# Reading the interface between a minibinder and DddL

The target was dimethylpropiothetin dethiomethylase DddL, a bacterial enzyme that releases dimethyl sulfide from dimethylsulfoniopropionate. The site consisted of several short strands, their connecting loops and a neighbouring helix-flanked loop. A 66-residue minibinder met it mainly through its first helix, its first strand and nearby loops.

Target sequence: MSDDMMGDVPEDGSAAAAPPVTVDTAGAVSAPSRLRDHPNWYYLLREFYELYRFLPSGGSDRIRGHQRAVRERISALIQTNALLRFGACEEKPVTAYLRRVLDEGRVEKHAPVIRAIDAVRASLNWQYGYDKIPRGLSQKFAYAEIAGPNAPIHSEAVILGLVLFAPGCTYPTHAHDGITESYVCLSGAVSENHQGVYAPGSLIFNPPGQHHRITVSDREPSLLAYAWIGTREKLSHQKMAFSRAPRKRA

Starting binder: MKKDLKSASFEEKVKVVKKAEKKLIKKLGSKNLSVIIDDNGKIKVIFGDKTIEVIIVDDKIELIKE

Computed backbone of the complex, before any changes:
């Protein structure tokens, strides 16, 4: 029984490949994993979509437009059955707080996305973005990507991720050239630029190039979701004070 | 009672925000809101397409405008 699909099957990392219409069991030996093969990652994207659907814009057209752009990118990942590749699943000192922030987040208003994160937590790769990070920060911070050019869910149109902070962390001033960024506090509390206080359910919006510093509660760890919108080039080559180094698959 | 939140500690502000959010969610029957304290100590409620300033008077939440 020849299932000679010829070399026309576009399995080599192409997110633009035609939707897989075959049963992945037959192709799983030679084909990369896809979003439909991973229900927990699919539900995580669905919960990110719902997060950005229901967050209030406060009357800002810029925030509303950003929220729509994030949702549109997520929908595209789902509709095209995005490529998934898993690499390293590294922990960092701050990940000792991961169980606690997830438990605390389960009783906050974003419990559904917290449950979705918990379902994939063993597959998260916690990173600093540089090989040399100040010792004080390396004990108190890490991020994990969910979607993006080098993330488990491949995307050239959006970066989605998580940032985990230990109590008392100050994340130094930084900016993202050509990137529109939002943070959503899922658990804990955060202040940006020593201005205001953002409890769970708050969206923090950073237009391109805006410098900002993040400070979190001294009494509890904090977990934030983030989204980056920018051009393909900017998402692949982001520059920041301790911006992510260009990476290949782990 | 009206609190001066500008001089309040970060942790005091967090307690106020979380308490106000819980009251508003219960009163409005919706979780689709955000409560923040700005750097001038003002409590802001972001609900739908509106941002509304509120104060707490005798454990009740009152609008300052509109």
């Amino acid at each position: 029984m020849s299932d000679d699909m010829m070399g026309d099957v576009p399995e080599d990392g192409s997110a633009a490949a035609a939707p897989p219409v075959t049963v992945d069991t037959a192709g799983a030996v030679s084909a990369p994993s896809r979003l439909r093969d991973h229900p927990n990652w699919y539900y995580l994207l669905r919960e990110f979509y719902e997060l950005y659907r229901f967050l209030p814009s406060g009357g800002s057209d810029r925030i509303r437009g950003h929220q729509r752009a994030v949702r549109e990118r997520i929908s595209a990942l789902i509709q095209t059955n995005a490529l998934l590749r898993f690499g390293a699943c590294e922990e960092k000192p701050v990940t000792a707080y991961l169980r606690r922030v997830l438990d605390e987040g389960r009783v906050e208003k974003h419990a559904p996305v917290i449950r979705a994160i918990d379902a994939v937590r063993a597959s998260l790769n916690w990173q600093y973005g540089y090989d040399k990070i100040p010792r004080g920060l390396s004990q108190k911070f890490a991020y994990a990507e969910i979607a993006g050019p080098n993330a488990p869910i491949h995307s050239e149109a959006v970066i989605l991720g998580l940032v985990l902070f230990a109590p008392g962390c100050t994340y130094p001033t930084h900016a993202h050239d050509g990137i529109t960024e939002s943070y959503v506090c899922l658990s804990g509390a955060v202040s940006e630029n020593h201005q205001g206080v953002y409890a769970p359910g708050s969206l923090i919006f950073n237009p391109p190039g805006q410098h900002h510093r993040i400070t979190v509660s001294d009494r509890e760890p904090s977990l934030l979701a983030y989204a980056w919108i920018g051009t393909r080039e900017k998402l692949s080559h982001q520059k920041m004070a301790f911006s992510r180094a260009p990476r290949k698959r782990a | 009672m009206k609190k001066d939140l500008k001089s309040a500690s970060f942790e005091e502000k967090v307690k106020v925000v979380k308490k106000a959010e819980k009251k508003l969610i219960k009163k409005l029957g919706s979780k689709n809101l955000s409560v923040i304290i700005d750097d001038n100590g003002k409590i802001k409620v972001i609900f739908g397409d509106k941002t509304i300033e509120v104060i707490i008077v005798d454990d009740k939440i009152e609008l300052i405008k509109e």

Every structure and binding outcome here was computed, and nothing was measured. Each variant carried one substitution and was compared with the baseline, meaning the best design up to that point.

## 1. D39G

The D39G variant was predicted to engage the target about as strongly as the starting design did. In a binder loop, D39 had rested against target Q195, whereas glycine only grazed target H194, Q195 and G196. The aspartate apparently offered little net benefit, and the baseline stayed as it was.

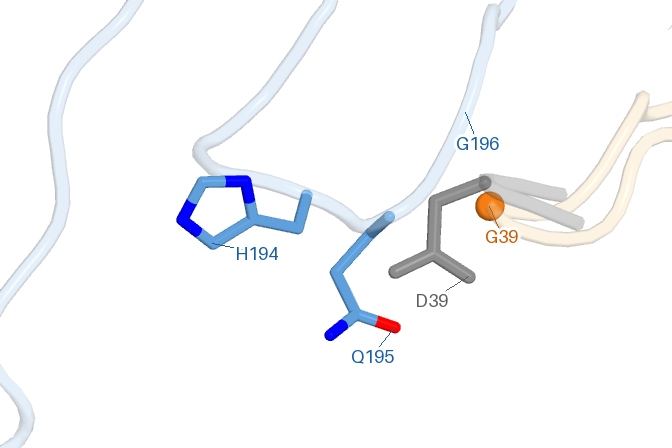
D39G beside target H194, Q195 and G196, with the old side chain in gray, the new in orange and target residues in blue. These views use one predicted model apiece and draw its polar contacts as dashes; the text counts only contacts that most of the models share.

## 2. V35H

The sequence containing V35H was predicted to bind far more loosely and was dropped. V35, in the binder's first strand, had only brushed target V197, A199 and S202. The histidine variant could not be placed reliably, so its contacts are unknown. Valine suits a β-strand, and a bulkier, polar ring may have disturbed the strand or its fit against the target.

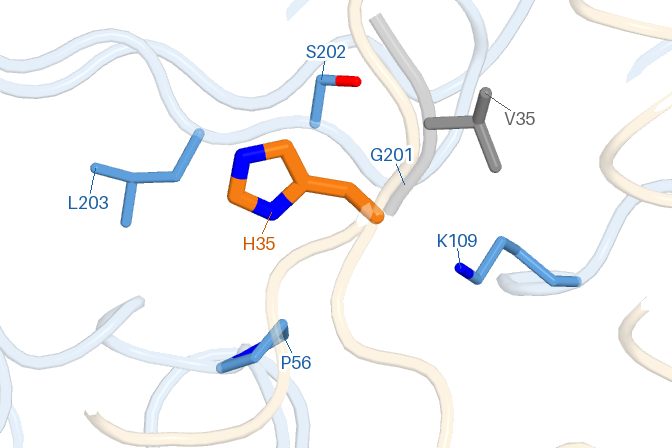
V35H, with the variant laid onto the earlier design's pose, near target P56, K109, G201, S202 and L203.

## 3. E21N

In the predictions, E21N bound more strongly and became the baseline. E21, in the binder's first helix, had formed a salt bridge with target K109 but also sat near the like-charged target E108. Asparagine hydrogen-bonded to K109 and lay against target A199, so it plausibly kept a polar partner while shedding the repulsion. Binder K18, V35 and D39 also gained hydrogen bonds to target G188, S202 and G196, respectively.

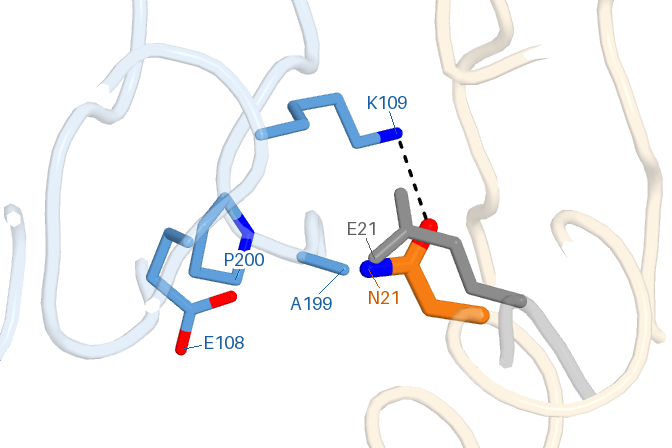
E21N with target E108, K109, A199 and P200.

## 4. D39Q

The D39Q variant was modelled as engaging the target more strongly than the baseline, and it was carried forward with E21N. Glutamine kept the contact with target Q195 but lost the aspartate's hydrogen bond to the target G196 backbone. Binder V17 gained contact with target Y198 and binder I36 with G196, while binder K18 lost its bond to target G188. Since glycine had not helped on the earlier baseline, glutamine's longer polar side chain may have mattered more than simply removing the charge.

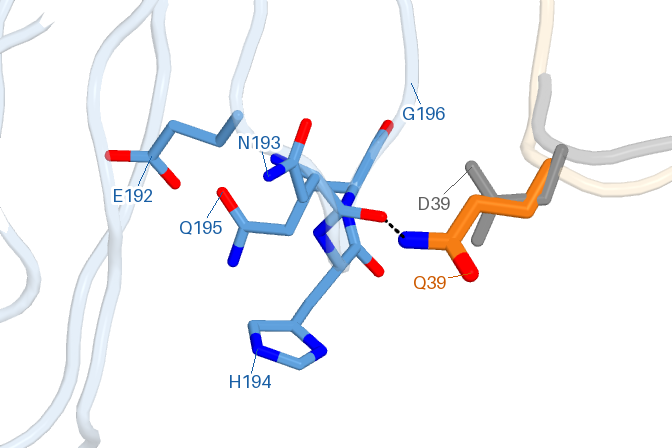
D39Q with target E192, N193, H194, Q195 and G196.

## 5. V17W

With V17W, predicted binding was far weaker, and the baseline was kept. V17, in the binder's first helix, had nestled against target Y198 and A199. Tryptophan instead met target V197, A199 and P200, while binder F10, K18 and N21 lost contacts with target T215, P200 and A199, respectively. Losses spread along the helix suggest that the large indole kept it from seating properly.

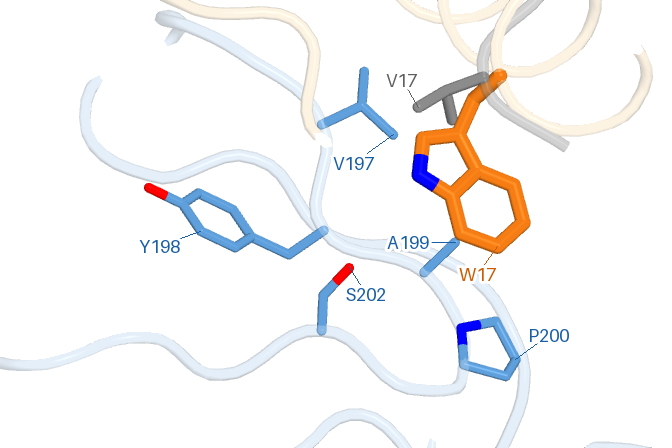
V17W among target V197, Y198, A199, P200 and S202.

## 6. K50F

The sequence containing K50F was expected to bind more loosely and was set aside. In the binder's third strand, both lysine and phenylalanine only skimmed target G58 and G59, so direct contacts did not explain the result. Binder D49 gained a salt bridge with target R64, but binder V17, N32 and I36 lost contact with target Y198, F54 and G196, hinting at an unfavorable shift in the pose.

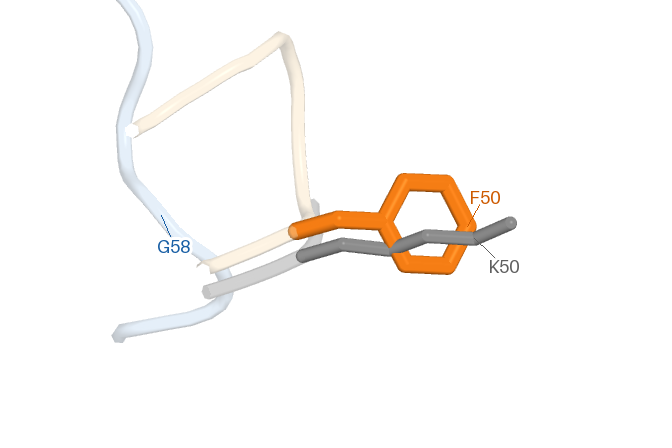
K50F near target G58.

## 7. I37M

I37M appeared in the model to bind about as strongly as the baseline and was not kept. Both residues joined the binder's first strand to target V197 through backbone hydrogen bonding, which probably explains why the side chain could change. Binder V35 and I36 picked up contacts with target A199 and Q195, while binder V17 lost target Y198.

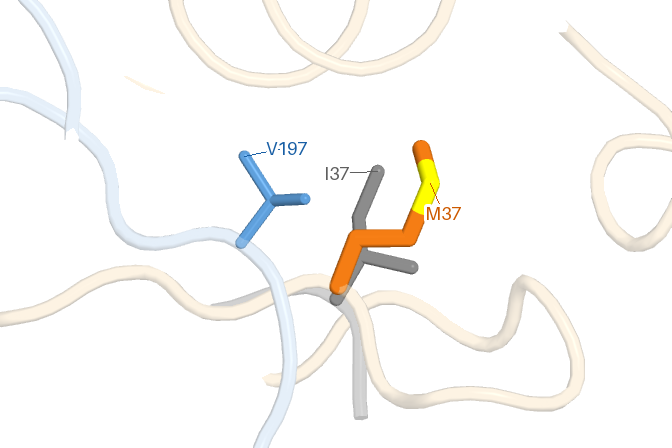
I37M beside target V197.

## 8. G48Y

The G48Y variant was predicted to engage the target less strongly and was rejected. G48, in a binder loop, had paired backbone to backbone with target G58. Tyrosine kept that pairing and added hydrogen bonds to target S57, G59 and R64, also leaning on R64. However, binder D49 lost its backbone bond to G59, and binder V17 and I36 lost target Y198 and G196. The loop may have needed glycine's conformational freedom more than extra local contacts.

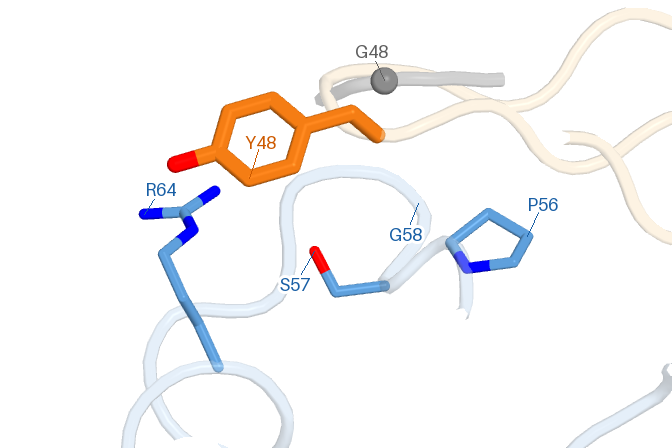
G48Y with target P56, S57, G58 and R64.

## 9. I36V

The sequence containing I36V was computed to bind more tightly, and it became the baseline alongside E21N/D39Q. In the binder's first strand, valine touched target G196 and Y198 just as isoleucine had, so the contacts left the gain unexplained. Valine retains the β-branching that suits a strand while being one carbon smaller, which may have allowed an easier fit.

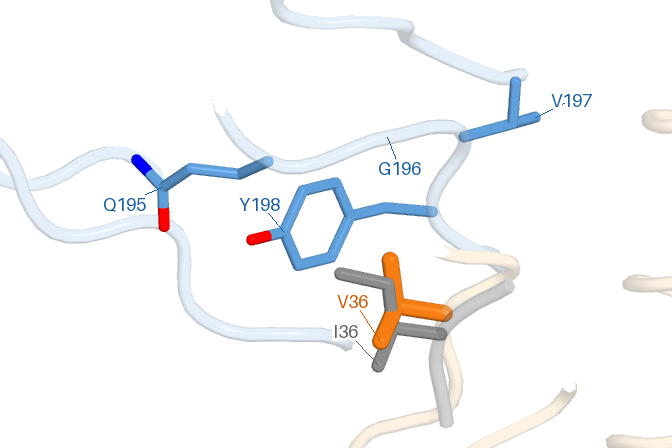
I36V against target Q195, G196, V197 and Y198.

## 10. N32W

Predicted binding for N32W was about level with the baseline, which stayed in place. N32, in the loop before the binder's first strand, had touched target F54. Tryptophan kept F54 and also reached target L51 and H110. Binder K31 lost its backbone hydrogen bond to target K109, while binder N21 gained a bond to that lysine. There was apparently room for a large ring, but no net reward.

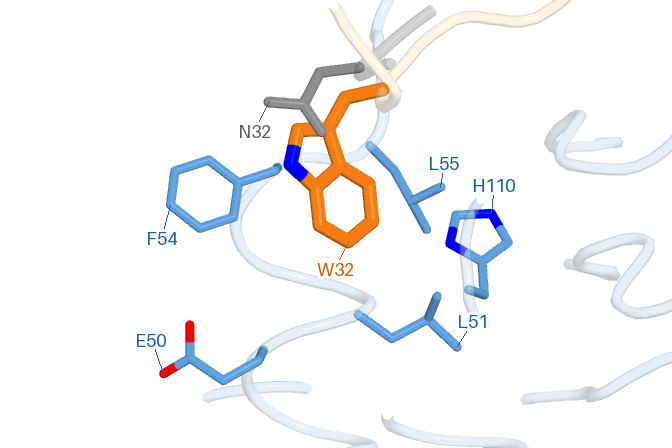
N32W with target E50, L51, F54, L55 and H110.

## 11. E11K

The E11K variant was modelled as engaging the target about as strongly as the baseline and was not adopted. E11, in the binder's first helix, had hydrogen-bonded to target S217 and the D218 backbone, despite sitting near D218's negative charge. Lysine gave up those bonds and lay near the positive target R219. Neither charge seemed ideal beside this mixed-charge loop, and the hydrogen bonds looked dispensable.

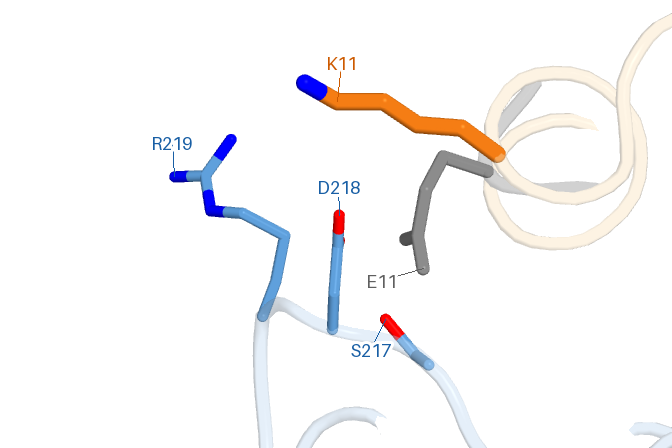
E11K near target S217, D218 and R219.

## 12. K15D

The sequence containing K15D bound with essentially unchanged predicted tightness, so the baseline stood. In the binder's first helix, K15 had been close to the like-charged target R219, and aspartate turned that pairing into a salt bridge. Solvent exposure can weaken such bridges, and aspartate is a poor helix former; either could have limited the benefit.

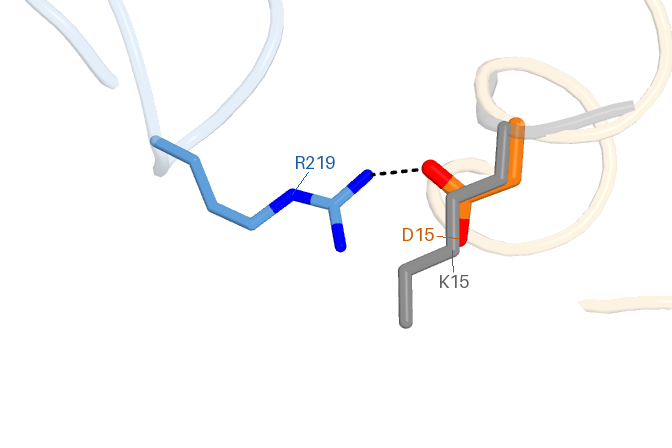
K15D beside target R219.

## 13. N32V

According to the prediction, N32V bound less strongly, and it was discarded. Valine lost asparagine's contact with target F54. Its backbone hydrogen-bonded to target K109, but binder K31 lost both its hydrogen bond and its packing there. Asparagine and tryptophan had both reached F54, so that contact may matter, or β-branched valine may have suited the loop's shape poorly.

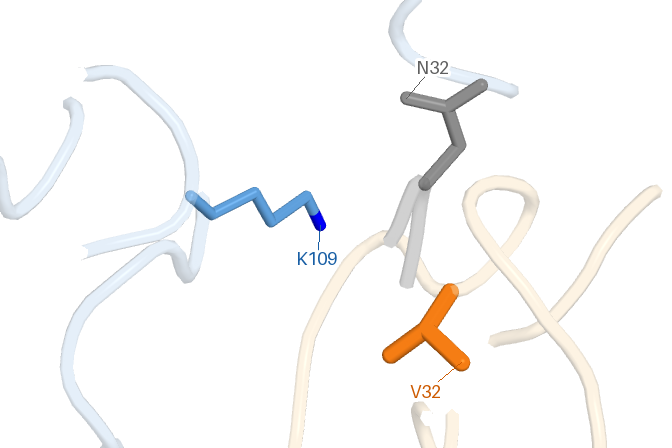
N32V near target K109, with the old binder laid onto the new pose.

## 14. I46L

The I46L variant was expected to engage the target about as strongly as the baseline and was not retained. I46, in the binder's second strand, had rested on target P56. Leucine did the same and also touched target G58, while binder T51 gained a hydrogen bond to the G58 backbone. Either aliphatic isomer seemed adequate for covering the proline.

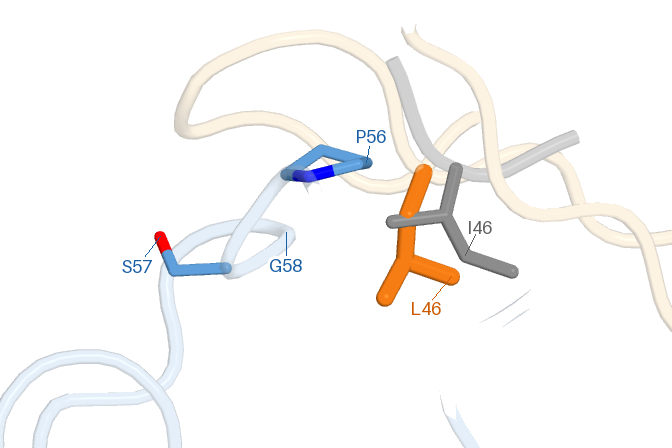
I46L with target P56, S57 and G58.

## 15. K13P

The sequence containing K13P was predicted to bind more loosely and was left behind. Proline kept lysine's contact with target V197, but binder V17 lost target Y198, and binder Q39 lost a hydrogen bond to the target H194 backbone. Proline cannot donate a backbone hydrogen bond, so it probably distorted the binder's first helix.

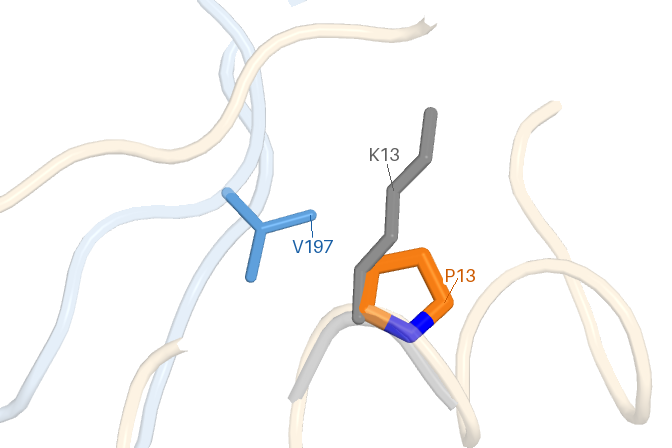
K13P beside target V197.

## 16. L33R

In the model, L33R seemed to bind about as strongly as the baseline and was not taken forward. L33, in a binder loop, had hydrogen-bonded through its backbone to target K109. Arginine lost that bond and put a positive charge near the lysine. New contacts from binder V14 and K18 to target S217 and A189 may have compensated.

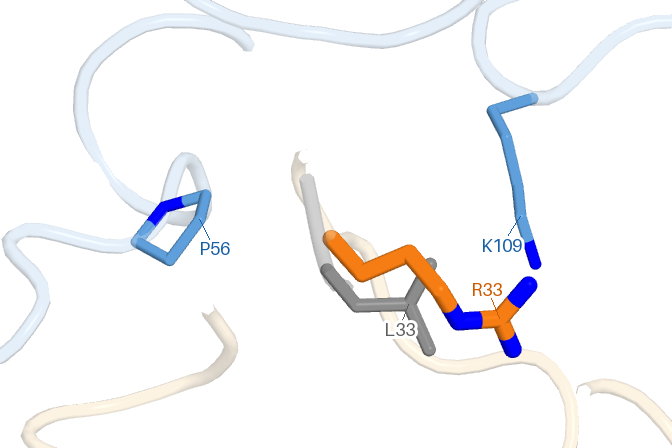
L33R near target P56 and K109.

## What the predictions favor against DddL

The best design carried E21N/I36V/D39Q. It was predicted to bind far better than the starting design, and its interface was modelled with confidence.

Final binder: MKKDLKSASFEEKVKVVKKANKKLIKKLGSKNLSVVIDQNGKIKVIFGDKTIEVIIVDDKIELIKE

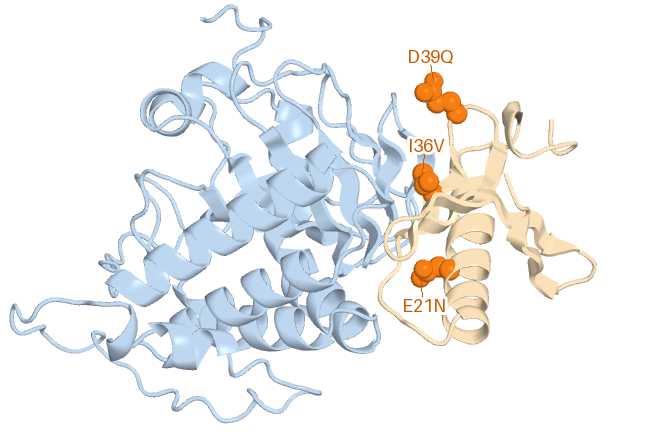
The final complex, with the target in pale blue, the binder in pale orange and side chains that differ from the start as orange spheres.

The predictions favored a binder strand running along target G196 to L203, with binder V35 and I37 pairing backbone to backbone with target A199 and V197. Compact, β-branched valines suited binder positions 35 and 36, while position 37 accepted isoleucine or methionine. Just beyond the strand, glutamine was preferred at binder position 39, beside target H194.

On the binder helix, F10 covered target S191, V197 and T215 to S217, V14 met target A189, and K18 formed a salt bridge with target E220, though none of the three was varied. Binder position 17 favored a small hydrophobic side chain against target Y198 and A199. At position 21, neutral asparagine did better than glutamate near the oppositely charged target E108 and K109.

Elsewhere, the models favored a side chain at binder position 32 that reached target F54, an aliphatic one at 46 over target P56, and glycine at 48 against the target G58 backbone. They argued against bulky rings at binder positions 17, 35, 48 and 50, valine at 32, and proline at 13 in the helix. Charge reversals near target R219 brought no predicted gain, and extra local contacts alone did not make a design better.